# Nanobody substitutions against UspA

The target is universal stress protein UspA from Methanomicrobia.

Target sequence: MTVALTGQEGKTLGFLLRGRLTEADYTEVLLPALDAAIDQHEEIRVLLQVKDFEGWTVGGAWEDLTNWPKWRQIERMAVVTDESWDTVMTWMMKVFAGLTDMDLQFFREERLAEAWDWLHRPEA

Starting nanobody, numbered sequentially along the chain: QVQLQESGGGLVQAGGSLRLSCTTSGLGLSVIMASWFRQAPGEEREFVGAIDKSGGSTDYADSVKGRFTISRDNAKNTFYLQMNSLKTEDTAVYYCAALVSPGRDEGVFQLYWGQGTQVTVSS

All structures and effects here come from computation, and none has been measured in an experiment.

## CDR1, CDR3 and the target's helix and strand

The first step combines M33E in CDR1 with F109D in CDR3, and the result is predicted to bind far worse. Originally, binder M33 lies against D86, M89, T90 and M93 on a target helix, while binder F109 rests on target W85 and forms a backbone hydrogen bond with target F106. The variant has no reliably modelled pose, so its contacts are unknown. Putting carboxylates on a largely nonpolar surface near an aspartate is plausibly costly, but neither substitution can be singled out. Both are dropped.

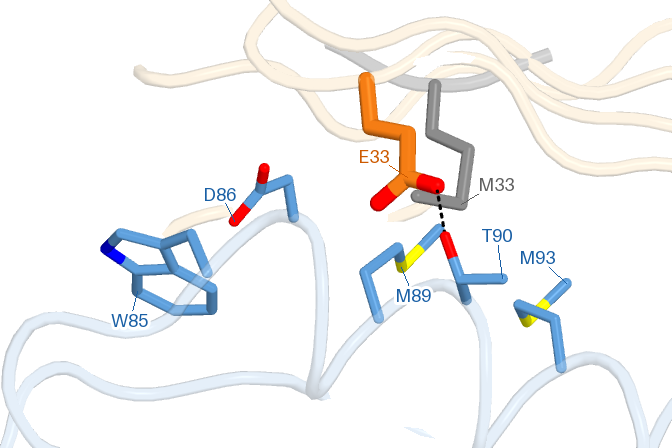
M33E near target W85, D86, M89, T90 and M93, with the old side chain gray, the new one orange and target residues blue. In every panel, a dashed line is a polar contact in that particular model; the discussion ignores those that don't recur across predictions.

Next comes G107D in CDR3, which is predicted to bind better. The glycine offers only a backbone hydrogen bond to target R108. Aspartate keeps that bond, packs against target R108 and R111, and forms a salt bridge with R111. An acid beside these arginines seems to outweigh the loss of binder M33's contact with target M93 and binder E106's hydrogen bond to target R108. This becomes the best design so far.

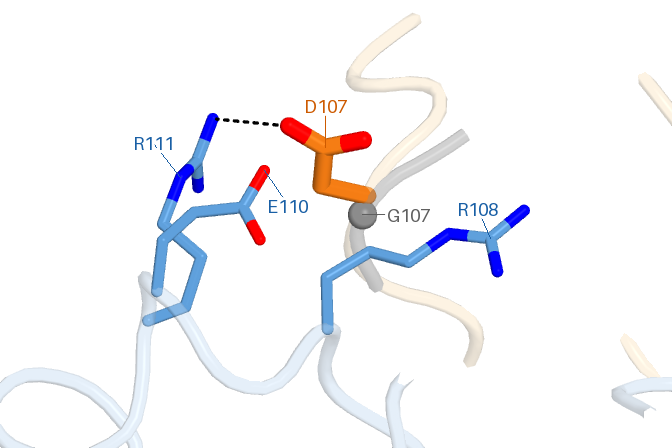
G107D beside target R108, E110 and R111.

With Q110R, also in CDR3, predicted binding stays about the same. The glutamine packs on and hydrogen bonds to Q105 in the target's strand. Arginine keeps the packing but exchanges the hydrogen bond for a salt bridge with target D103, apparently an even trade. The glutamine stays.

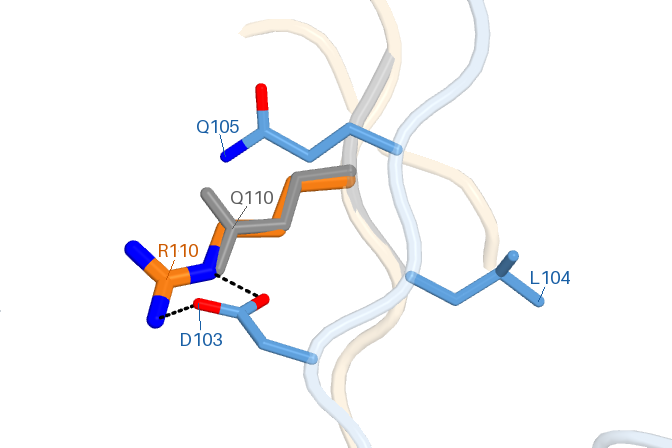
Q110R with target D103, L104 and Q105.

## CDR1 around target D86

I32R in CDR1 gives a design that is predicted to bind better. Isoleucine touches only target M89. Arginine lays its long chain against target W85 and M89 and forms a salt bridge with D86, and binder F109 now reaches M89 as well. The added packing and charge pairing probably outweigh any repulsion from nearby target R108. R32 joins D107 in the best design so far.

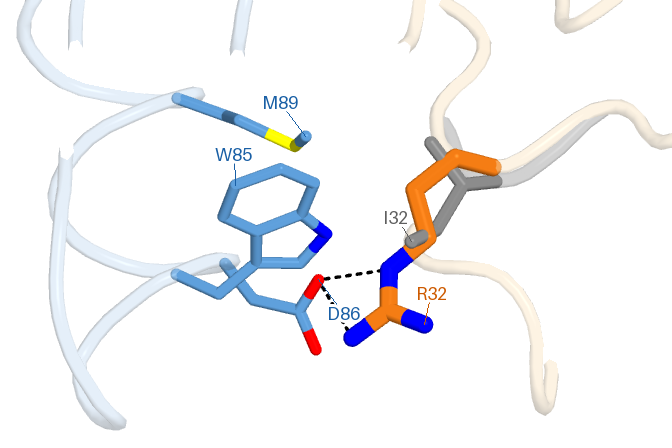
I32R with target W85, D86 and M89.

Pairing R32Y in CDR1 with F109Y in CDR3 leaves predicted binding essentially unchanged. Y32 replaces the salt bridge to target D86 with a hydrogen bond and packs on D86 and M89, giving up W85. Y109 repeats the phenylalanine's contacts with target W85, M89 and F106, while binder M33 loses target M89. Both tyrosines look tolerable, although one could be offsetting the other. Neither is kept.

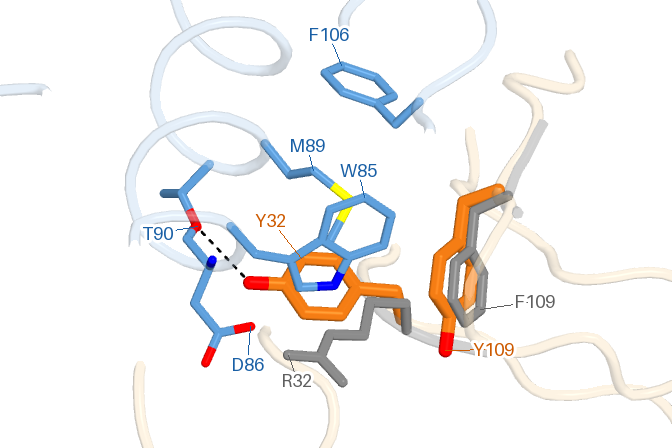
F109Y and R32Y among target W85, D86, M89, T90 and F106.

The next step makes M33T in CDR1 together with Q110R in CDR3, and the pair is predicted to bind better. At this point the methionine touches target D86, M89 and T90. The shorter threonine leaves D86 and sits on M89, T90 and M93, a more nonpolar patch that suits its methyl group. R110 again trades the hydrogen bond to target Q105 for a salt bridge with D103. Since Q110R alone made little difference, M33T may matter more, but that comparison predates R32 and the threonine is never added alone. Both carry forward.

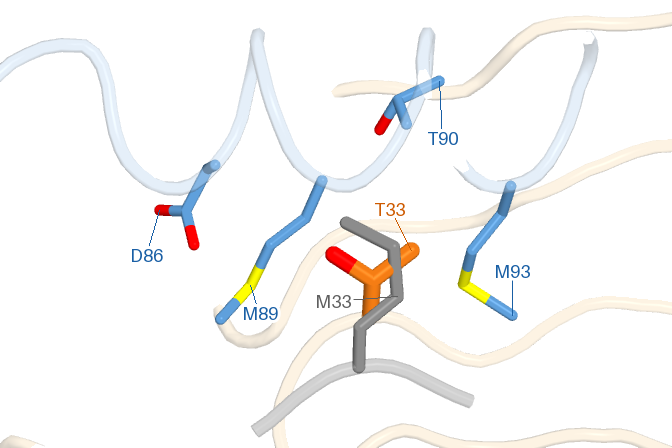
M33T against target D86, M89, T90 and M93.

## The surface around target M93 and the adjoining strand

S35L in CDR1 plus D52Y in CDR2 is predicted to bind far worse than the best design so far. Locally, the contacts look attractive. Binder S35 only grazes target M93, whereas leucine packs against it. Tyrosine removes the like-charge pairing of binder D52 with target D86, still packs on D86, and adds packing and a hydrogen bond with target T90.

The neighbors shift, however. Binder F37 moves from target G98 to M93, binder L99 loses M93, and binder L111 loses target A97. The added bulk may disturb the fit along the helix, though this step cannot say which substitution is responsible. Both are discarded.

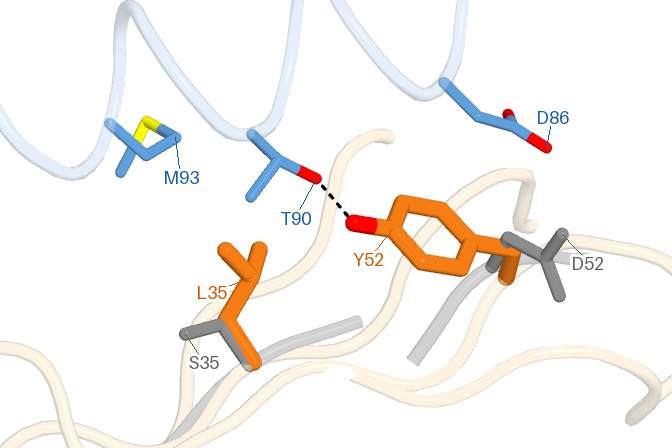
D52Y and S35L facing target D86, T90 and M93.

For F109W with L111M, both in CDR3, the design is predicted to bind much worse. Tryptophan retains the phenylalanine's packing on target W85 and M89 and its backbone bond to F106. Methionine keeps the leucine's packing and backbone bond with target L104, but touches M93 in place of A97. Binder F37 also shifts from target G98 to M93, and binder T33 gains a hydrogen bond to target D86. A poorer steric fit is possible, but the contacts do not explain so large a drop. F109 and L111 remain.

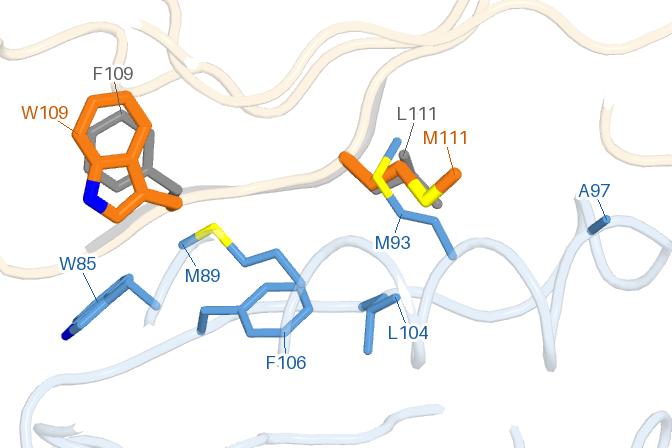
F109W and L111M with target W85, M89, M93, A97, L104 and F106.

R110F in CDR3, on its own, is predicted to bind far worse. The ring still packs on target Q105 but cannot form the arginine's salt bridge with D103, and binder D59 gains some packing on target K94. The salt bridge is unlikely to be the whole story, because glutamine lacked it and did about as well as arginine earlier. More likely, this spot needs a side chain capable of some polar interaction. Arginine is retained.

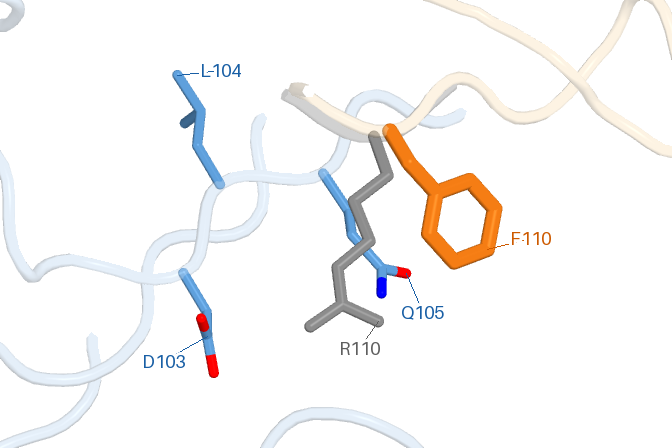
R110F with target D103, L104 and Q105.

Another CDR3 substitution, F109I, yields a design predicted to bind much worse. Isoleucine has the same partners as phenylalanine, packing on target W85 and M89 and bonding to the backbone of F106. Binder T33 even gains a hydrogen bond to target T90, and binder S35 packs on target M93, so the contacts give no clear reason. Taken with the tyrosine and tryptophan variants, this suggests that a flat, six-membered ring fits best. F109 stays.

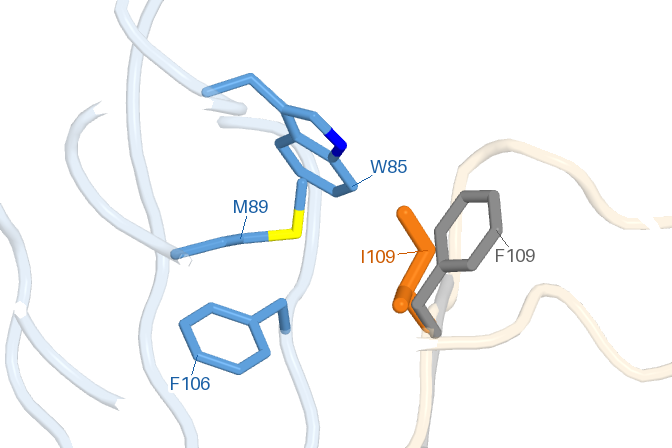
F109I beside target W85, M89 and F106.

After S35Y in CDR1, the nanobody is predicted to bind far worse. Where serine scarcely reaches target M93, tyrosine packs on both T90 and M93. As in the variant containing S35L, binder F37 picks up M93 while binder L99 loses it and binder L111 loses target A97. Here the pattern comes from position 35 alone, supporting the idea that a large side chain crowds CDR3 away from the helix. Serine is kept.

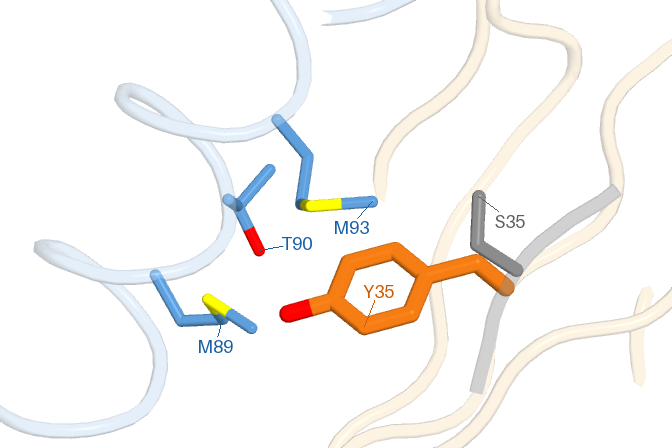
S35Y facing target M89, T90 and M93.

## CDR3 along the strand

With L111I in CDR3, the design is predicted to bind worse. Leucine spans target A97 in the helix and L104 in the strand, and forms a backbone hydrogen bond with L104. Isoleucine keeps only the packing on L104. The two residues are the same size, so branching next to the backbone is the likely problem. The best design so far is unchanged.

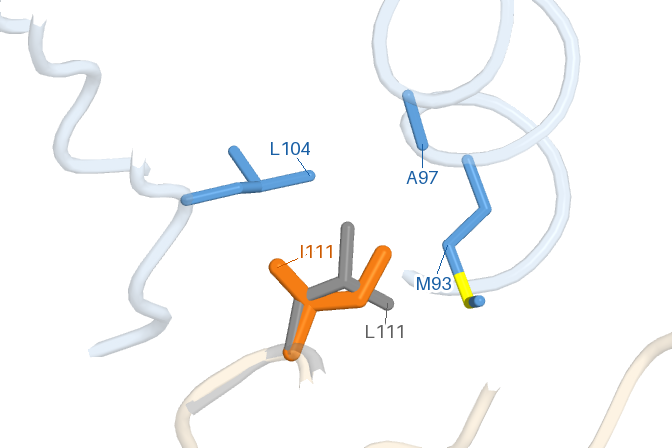
L111I with target M93, A97 and L104.

Combining D105Y and L111I, both in CDR3, gives a variant predicted to bind far worse. Binder D105 forms a salt bridge with target R111, which tyrosine hardly reaches. This time I111 packs on target M93, A97 and L104, yet still lacks the leucine's backbone bond, and binder T33 gains a hydrogen bond to target T90. The drop exceeds that of L111I alone, suggesting that the acid at 105 contributes. Neither substitution is adopted.

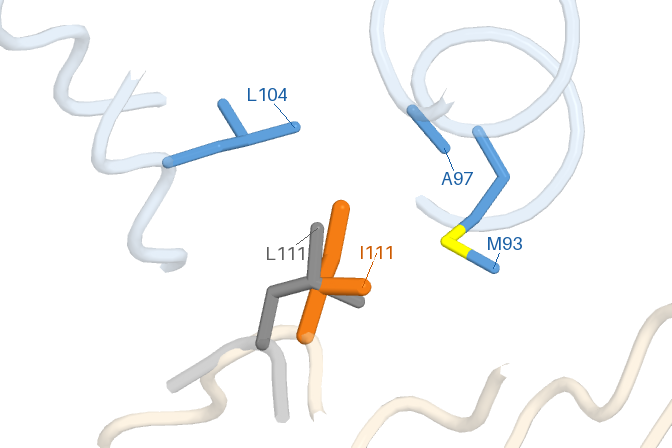
L111I, from the variant with D105Y, near target M93, A97 and L104.

## The helix face at target M89

R32V in CDR1 with L99V in CDR3 is predicted to bind much worse. V32 touches only target M89, losing the arginine's packing on W85 and salt bridge with D86. V99 keeps the leucine's partners, target M89, M93 and F106, though a shorter chain may fill that space less well. The loss at 32 agrees with the earlier gain from I32R, but the two effects cannot be separated. Both are set aside.

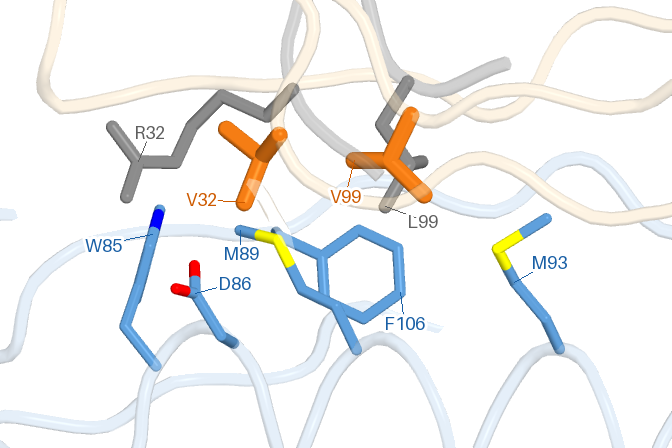
L99V and R32V with target W85, D86, M89, M93 and F106.

T33S in CDR1 produces a design that is predicted to bind worse. Threonine packs on target M89, T90 and M93, whereas serine makes only a hydrogen bond to T90. The substitution removes just a methyl group, so nonpolar contact seems worth more here than that bond. Threonine stays.

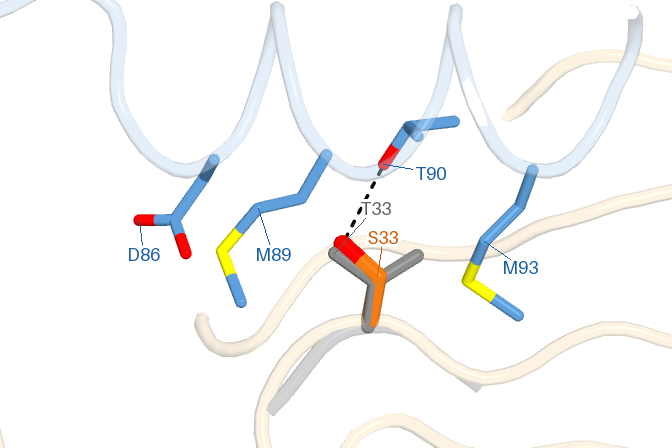
T33S with target D86, M89, T90 and M93.

## What this target wants

The best design overall carries I32R, M33T, G107D and Q110R. It has a confidently modelled interface and is predicted to bind far better than the starting nanobody.

Final sequence: QVQLQESGGGLVQAGGSLRLSCTTSGLGLSVRTASWFRQAPGEEREFVGAIDKSGGSTDYADSVKGRFTISRDNAKNTFYLQMNSLKTEDTAVYYCAALVSPGRDEDVFRLYWGQGTQVTVSS

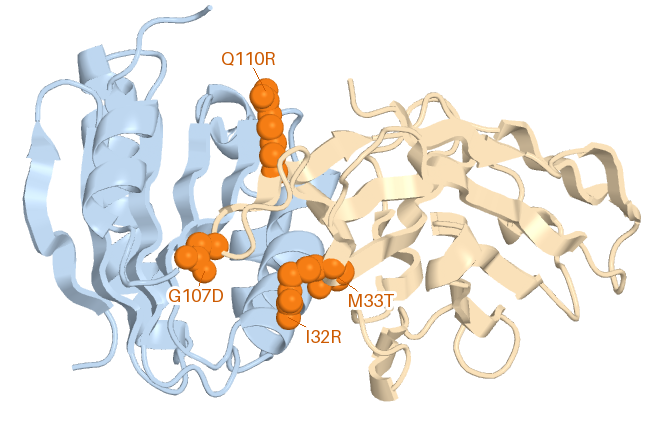
The final complex, with the target pale blue, the binder pale orange and side chains that differ from the start as orange spheres.

The predictions favor a closely fitted nonpolar center over target W85, M89, M93, A97, L104 and F106. On the binder, that means a small side chain with some nonpolar surface at 33, leucine at 111 and a phenylalanine-sized ring at 109, alongside L99. Binder residues 107, 109 and 111 also form backbone hydrogen bonds along the target strand.

Around that center, they favor complementary charge or polarity: arginine at 32 for target D86, aspartate at 107 and probably 105 for target R111, and arginine or glutamine at 110 for target D103 and Q105. The framework adds packing from F37, R45, F47 and W113, and binder E44 and D59 pair with target R72 and K94, though none of these positions was varied.

The predictions argue against bulk at 35, isoleucine at 109 or 111, serine at 33, phenylalanine at 110, and acids placed together at 33 and 109. A new contact appears to be worth little if it displaces the packing around it.